# Editing a nanobody against a SiaC family protein

Target, a SiaC family regulatory phosphoprotein domain-containing protein from Chlorobiales: MNNLSVNPTKTTPQISFNADSGVLEVSGQSYPESAVEFYQPIMDWLNQFFSNSTKQVELNFKLNYFNTSSSKCILNILRLFEKAHAEGKPVKVNWYHHEADEQMQETGEEFAEHLTMPFKVISFK

Starting nanobody: QVQLVESGGGLVQAGGSLRLSCAASGFTVYSYNMAWYRQAPGKEREWVAAISMRRGITKYADSVKGRFTISRDNAKNTVYLQMNSLKPEDTAVYYCYVDVDRDYWGQGTQVTVSA

Computed backbone of the complex, before any changes:
């Protein structure tokens, strides 16, 4: 299947999903006018990926900001990975935050403590 | 150094119980999602149960729901798998797993369930 690549805008993150390596990345910031419309192709790609592959997949979030509607879409992505994990698929999630960004750290920890798949909260300078 | 050491396996009759332990060092079990896997002879390793960091939310494979319980003791830095109502199909090597800076697996502990 093809990779998914979406260039960032002022209001939407960069999407870099590599089907061959299983390395999936969401980076930047997210406050689109319609989060559902922005994230729908991402959900469609992920559903196809999990239907066609059993390789290990690593999902990296490198976000410095996102609004409430994006948060709901992000949670739906995480729940899709949690379902795949429960079906025996090898998934991992890495949640990156700048070391000074306590709120992004707390958000990642809040997601992690409600999910059972491998989920790491990683600080960077 | 991260290390996982499983214990508590053995031979048990069907319907019996065992409690597996995973003693962890080099990280705190409170701060990482952890899991048990198992591998029967000639089969792929399969996920059995998981416990989330901090809150300790638990999830189970359908084949073990209602019979197995994952738990942890933060003071002993240890994760447990209580296995009740054991069946011959539960016969496998059981592995503790964590992803800290890479995947870590214990050496495994054999569980054998006789009819």

The site centres on an acidic target helix bearing E109 and E113, followed by a loop from L115 to P118. Nearby, the target's strands present K92 and K120, and another helix presents E82, H85 and A86. The binder's CDR2 faces the acidic helix, CDR1 meets the loop, CDR3 reaches the lysines, and framework W47 rests on the other helix.

Numbering is sequential along each chain and follows no antibody scheme. Every structure and binding effect here is predicted by computation, not measured. Each mutant edits the binder that is best so far, called the working design.

## Mutant 1

Problem: Does N33S/I57V/D99S bind the target more tightly than the starting design?

Solution: No, predicted binding is weaker. Binder N33 hydrogen-bonds to the backbone of target L115 and M117, D99 pairs with the target's lysines, and I57 makes little contact. Serines may be too short to substitute, but the mutant has no reliable pose and no edit can be singled out.

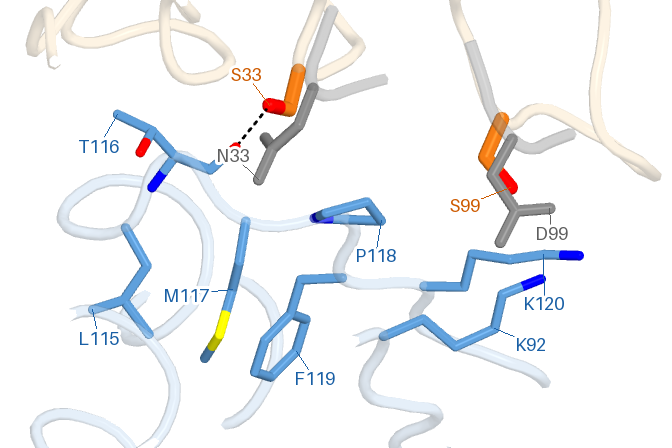
N33S/D99S near target K92, L115, M117 and K120, with old side chains gray, new ones orange and target residues blue. Only one of the repeated predictions is pictured each time, with dashes for its possible hydrogen bonds; the text counts only contacts that most of the models share.

## Mutant 2

Problem: Does R54Y improve complementarity with the target?

Solution: No, modelled binding worsens. Binder R54 forms salt bridges with target E109 and E113. The tyrosine's placement is uncertain, but losing the positive charge is a likely cause.

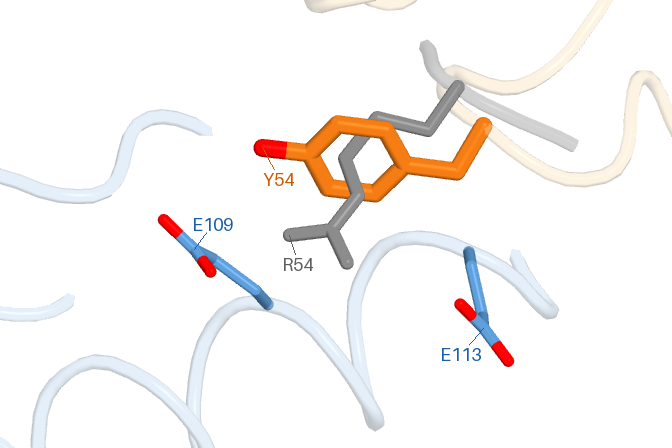
R54Y beside target E109 and E113.

## Mutant 3

Problem: Judge S52R/D103E: does binding drop?

Solution: Yes, it is predicted to drop. Binder S52 hydrogen-bonds to the backbone of target E113, while binder D103 pairs with target K92. No dependable pose emerges. Glutamate keeps the charge, so crowding by arginine is the likelier cause, though unproven.

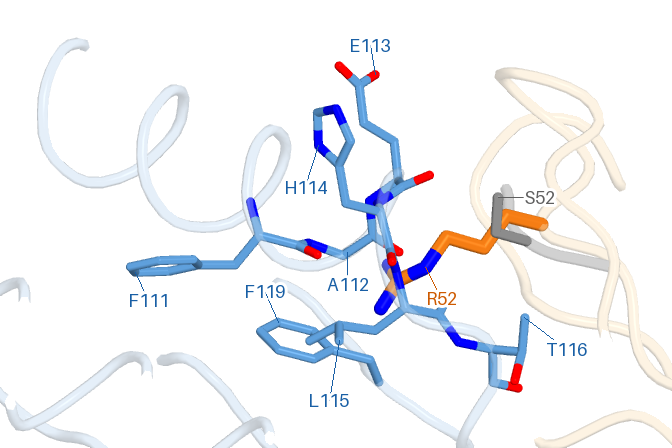
S52R laid onto the earlier pose, near target A112, E113 and H114.

## Mutant 4

Problem: Does V100W bind more tightly than the working design?

Solution: Yes, predicted binding is tighter. Binder V100 makes a backbone hydrogen bond to target K120, whereas tryptophan only grazes that residue, so the contacts do not explain the gain. V100W is carried forward.

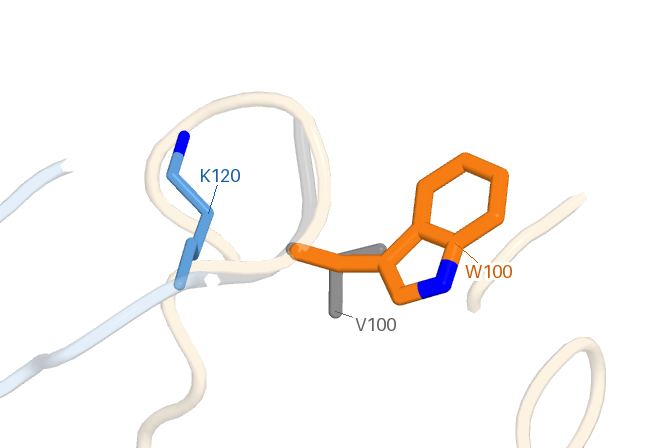
V100W beside target K120.

## Mutant 5

Problem: Does R55K/D99L improve the fit at the interface?

Solution: No, computed binding worsens sharply. Binder R55 lies against target E113 and hydrogen-bonds to H114; binder D99 forms salt bridges with target K92 and K120. Leucine cannot keep those bridges, but without a trustworthy pose the cause stays open.

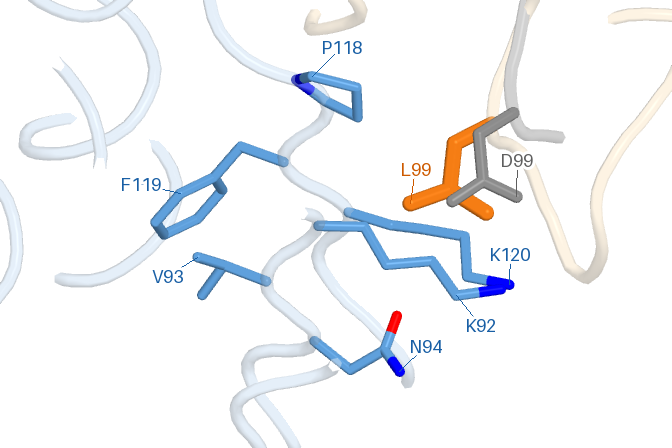
D99L near target K92, P118 and K120.

## Mutant 6

Problem: Judge M53R/R55T/D103Q: does binding drop?

Solution: Yes, predicted binding drops steeply. Binder M53 rests against target E109, A112 and E113, and the new contacts are unresolved. Arginine should suit that acidic surface, but the other edits remove the charge at binder position 55 and the salt bridge to target K92, which may outweigh any benefit.

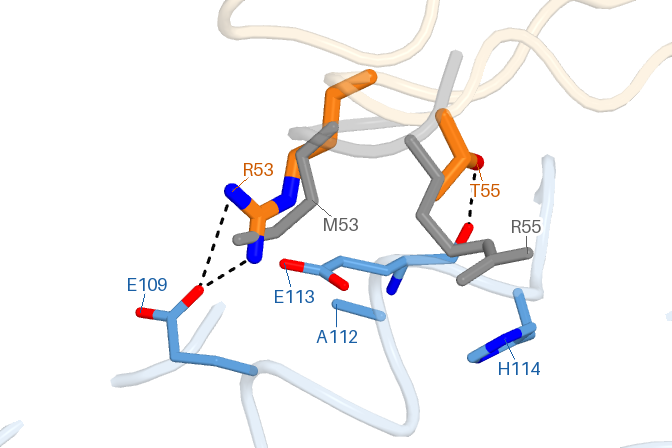
M53R/R55T near target E109, E113 and H114.

## Mutant 7

Problem: Does R54N/D101W hold the target more tightly?

Solution: No, modelled binding is far weaker. Binder R54 pairs with target glutamates, while D101 only brushes the target's K120. The mutant cannot be placed reliably. Lost positive charge is again a plausible cause, and the bulky tryptophan may contribute.

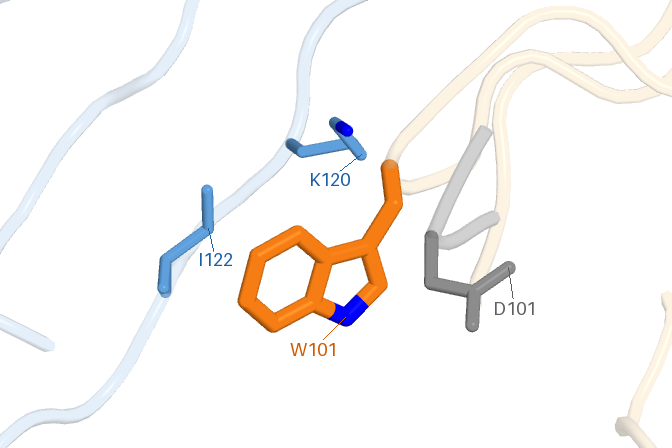
D101W laid onto the earlier pose, near target K120 and I122.

## Mutant 8

Problem: Does N33H/A50S improve complementarity?

Solution: No, predicted binding is much worse. Binder N33 and A50 both sit against target T116. With no clear pose, we can only infer that histidine fails to reproduce asparagine's bonds to the loop backbone, or that serine disturbs the packing.

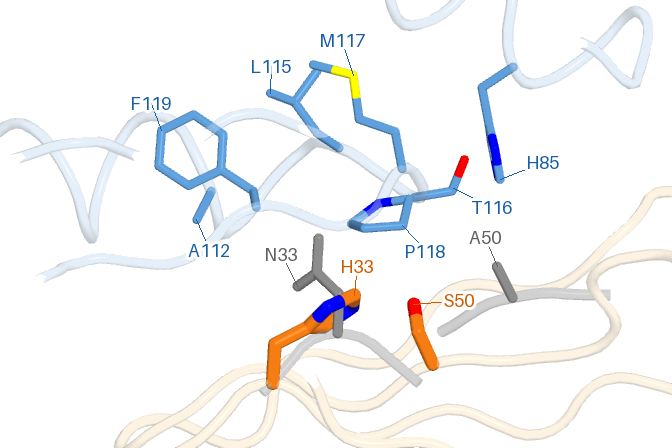
N33H/A50S near target L115, T116 and M117.

## Mutant 9

Problem: Judge M53R/R55K/D99L: does binding drop?

Solution: No, it is predicted to climb. Like methionine, binder R53 lies against target A112 and E113, but it adds a salt bridge to E109 and a hydrogen bond to the F119 backbone. Binder K55 preserves the bond to target H114. Binder L99 gives up salt bridges and nestles against target K92, P118 and K120, while binder D101 gains a backbone hydrogen bond to that last lysine.

This mutant differs from mutant 5 only by M53R, so arginine earns the credit in this setting, although it does not rescue mutant 6. All three edits join the working design.

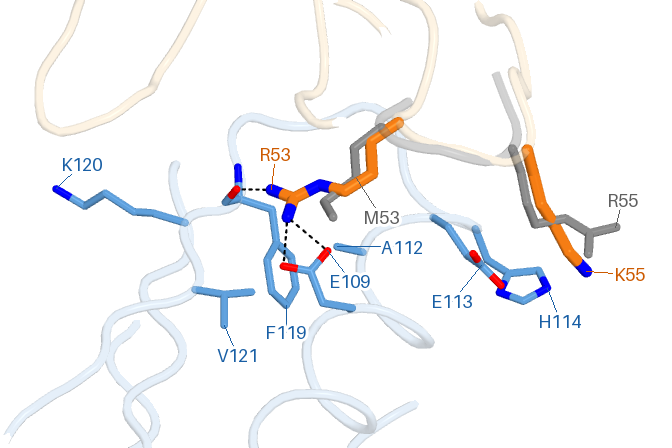
M53R/R55K near target E109, E113, H114 and F119.

## Mutant 10

Problem: Does A50N/R53W/K55H bind more tightly than the working design?

Solution: No, computed binding is far weaker. The pose shifts, and binder N50, W53 and H55 hydrogen-bond to target T116, E109 and E113 respectively. However, binder position 53 loses its salt bridge and its bond to target F119, and binder N33 lets go of the loop. The new bonds apparently cannot repay those losses.

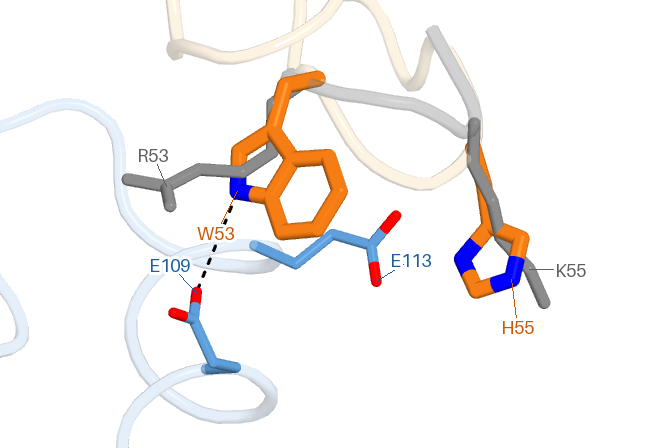
R53W/K55H near target E109 and E113, with the old binder laid onto the new pose.

## Mutant 11

Problem: Does N33L/R53G improve the fit to the target?

Solution: No, predicted binding worsens greatly, and no convincing pose remains. Binder N33 and R53 both hydrogen-bond to target backbone. Leucine has no polar group and glycine no side chain, so both anchors are presumably lost.

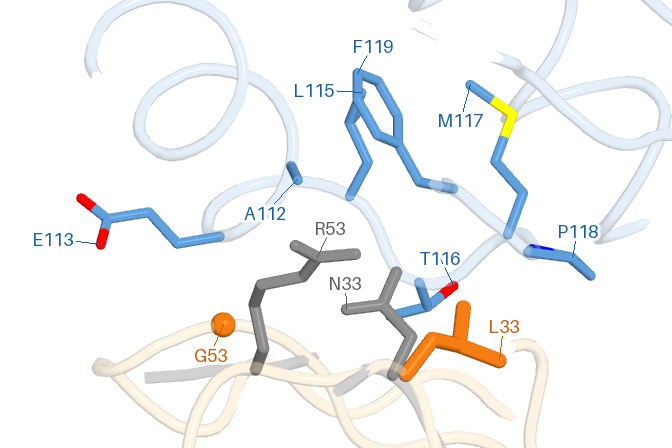
N33L/R53G laid onto the earlier pose, near target L115, M117 and F119.

## Mutant 12

Problem: Judge S52R/D103N: does binding drop?

Solution: Yes, modelled binding falls a long way. The new arrangement is uncertain, but arginine may again be too large where binder S52 meets target E113, and neutral asparagine cannot keep the salt bridge to target K92.

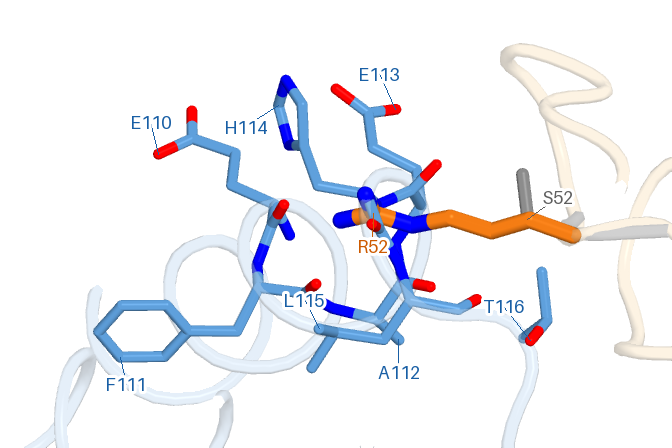
S52R laid onto the earlier pose, near target A112, E113 and H114.

## Mutant 13

Problem: Does N33V/R54I/D103S bind more tightly?

Solution: No, predicted binding is much weaker. The original side chains bond to the target's loop backbone, acidic helix and K92 respectively. Removing polar partners from all three regions probably explains why no firm pose appears.

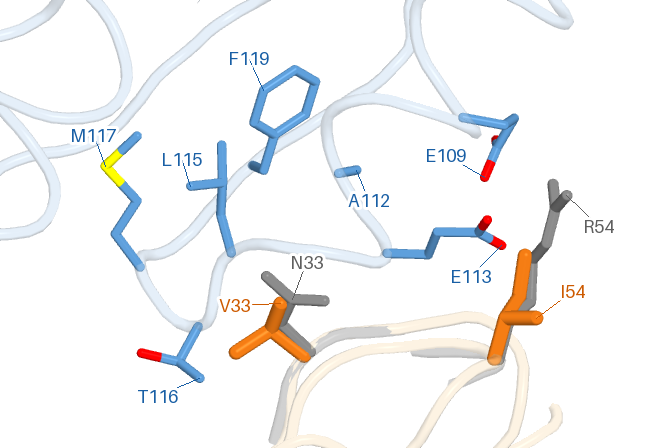
N33V/R54I laid onto the earlier pose, near target E109, E113, L115 and M117.

## Mutant 14

Problem: Does D101E improve complementarity?

Solution: No, computed binding is essentially unchanged. Either residue bonds to target K120 through its own backbone, so side-chain length seems to matter little. The working design keeps D101.

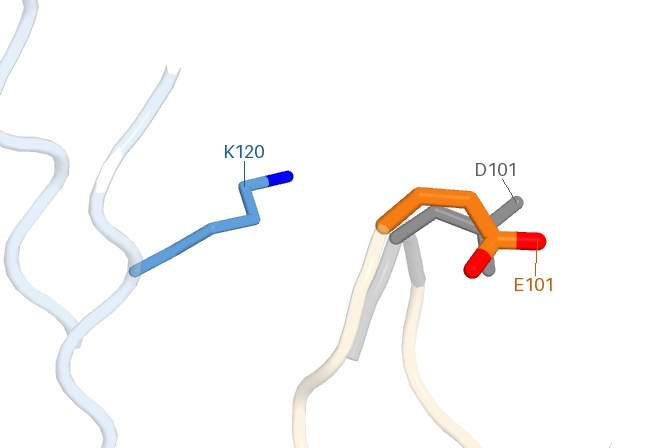
D101E beside target K120.

## Mutant 15

Problem: Judge R54K: does binding drop?

Solution: Yes, predicted binding drops. Binder R54 now forms salt bridges with target E106, E109 and E113, and lysine misses E106. Binder S52 also loses its packing against the helix, though I57 gains contact with target H114. Charge alone seems insufficient: arginine's longer, broader tip probably spans these glutamates better.

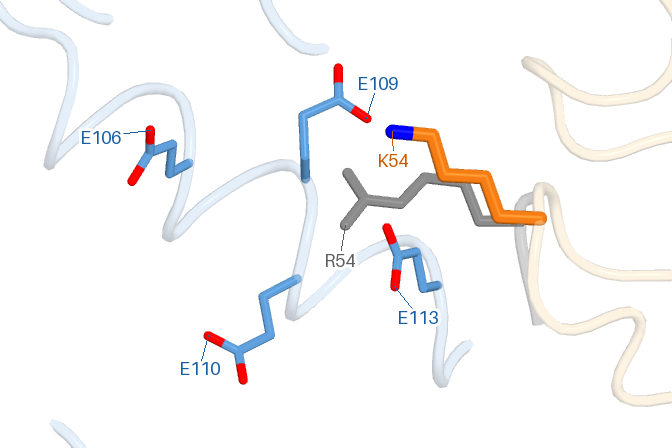
R54K near target E106, E109 and E113.

## Mutant 16

Problem: Does N33F/A50H/R53Q bind more tightly than the working design?

Solution: No, modelled binding is far weaker, with no credible pose. Rings may crowd target T116 where binder N33 and A50 fit, and glutamine lacks the charge that pairs with target E109. These effects cannot be separated.

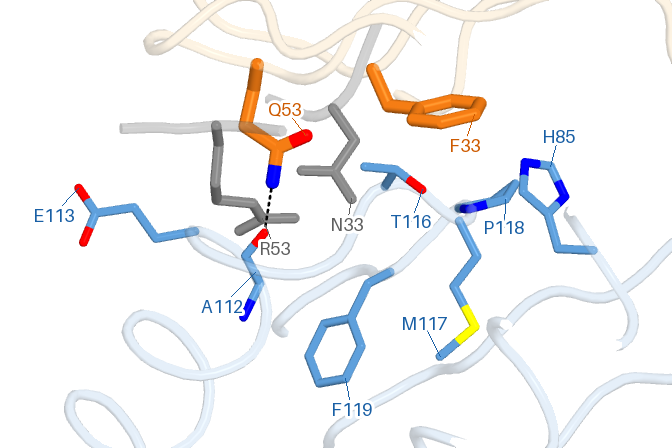
N33F/R53Q near target E113, T116, M117 and F119.

## Mutant 17

Problem: Does R53H improve the interface?

Solution: No, predicted binding worsens severely. Binder R53 reaches both target E109 and the F119 backbone. Histidine's position is unresolved, but being shorter and mostly neutral, it probably cannot do both jobs.

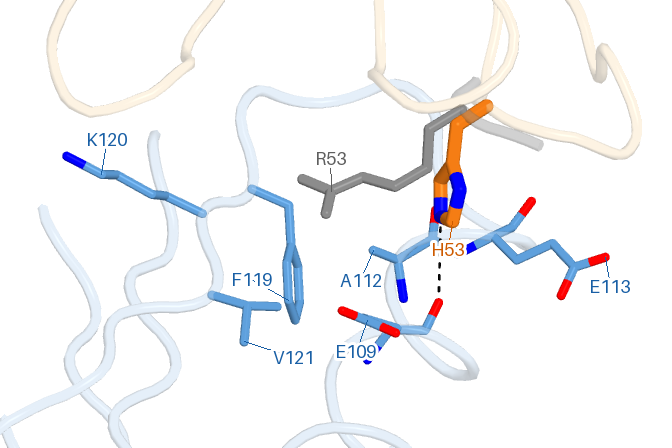
R53H near target E109, E113 and F119.

## Mutant 18

Problem: Judge I57V/W100V: does binding drop?

Solution: No, predicted binding climbs strongly. Before and after, binder position 57 only skims target E113, H114 and T116, and position 100 hardly meets target K120. Elsewhere, binder framework Y37 gains a hydrogen bond to target H85. That may help, but the edited residues' contacts do not explain the gain, and neither edit can claim it alone. Both are kept, undoing V100W.

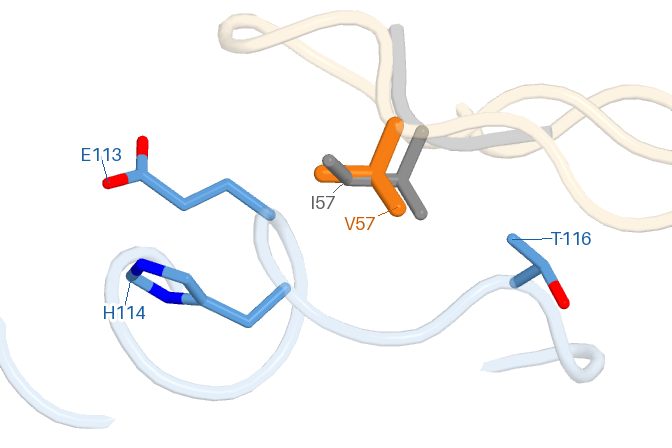
I57V near target E113, H114 and T116.

## Mutant 19

Problem: Does S52T/T58I bind the target more tightly?

Solution: No, computed binding is far weaker. Binder S52 sits against target E113 and bonds to its backbone, while binder T58 scarcely reaches target T116. An extra methyl at position 52 may spoil a close fit, but the pose is uncertain and T58I may share the blame.

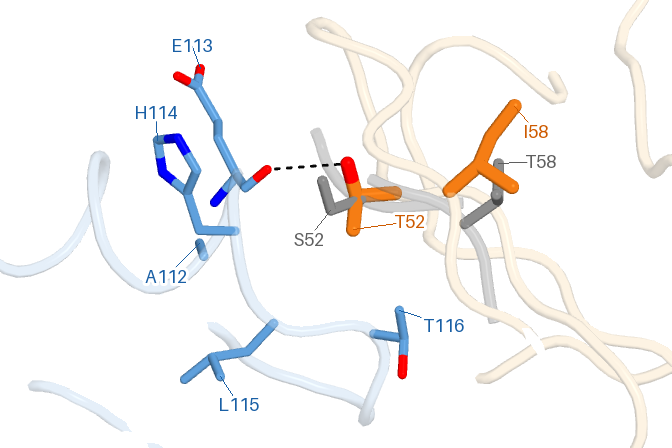
S52T/T58I near target E113 and T116.

## What this target wants

The best design overall carries M53R/R55K/I57V/D99L and is predicted to bind far better than the start, with a confidently modelled interface.

Final nanobody: QVQLVESGGGLVQAGGSLRLSCAASGFTVYSYNMAWYRQAPGKEREWVAAISRRKGVTKYADSVKGRFTISRDNAKNTVYLQMNSLKPEDTAVYYCYVLVDRDYWGQGTQVTVSA

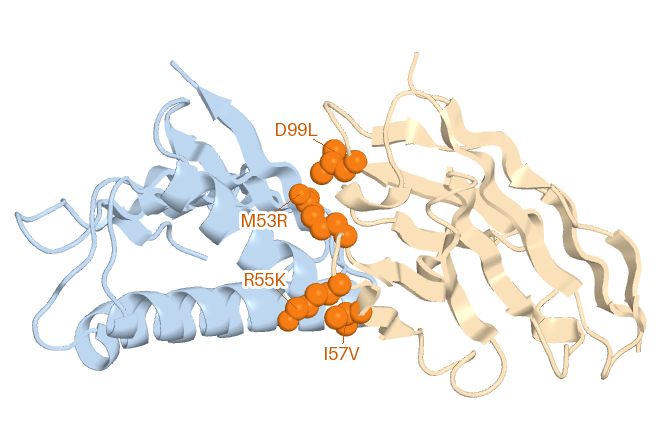
The final complex, with the target pale blue, the binder pale orange and side chains that differ from the start as orange spheres.

The predictions favor a positive CDR2 against the acidic helix. The clearest evidence is for arginine at binder positions 53 and 54: the first links target E109 to the F119 backbone, and the second spans target E106, E109 and E113. Lysine or arginine at binder position 55 can bond to target H114.

They also favor keeping binder N33 for the loop backbone, small A50 and S52 where the chains come close, and D103 opposite target K92, although these positions change only alongside others. Binder Y37, W47 and K59 hold the helix around target H85, and binder Y97 covers target P118. Leucine is accommodated at binder position 99 when R53 is present.

The edits to avoid, by these predictions, are those that replace either arginine, add bulk at positions 50 or 52, or sacrifice N33's hydrogen bonds to the target backbone.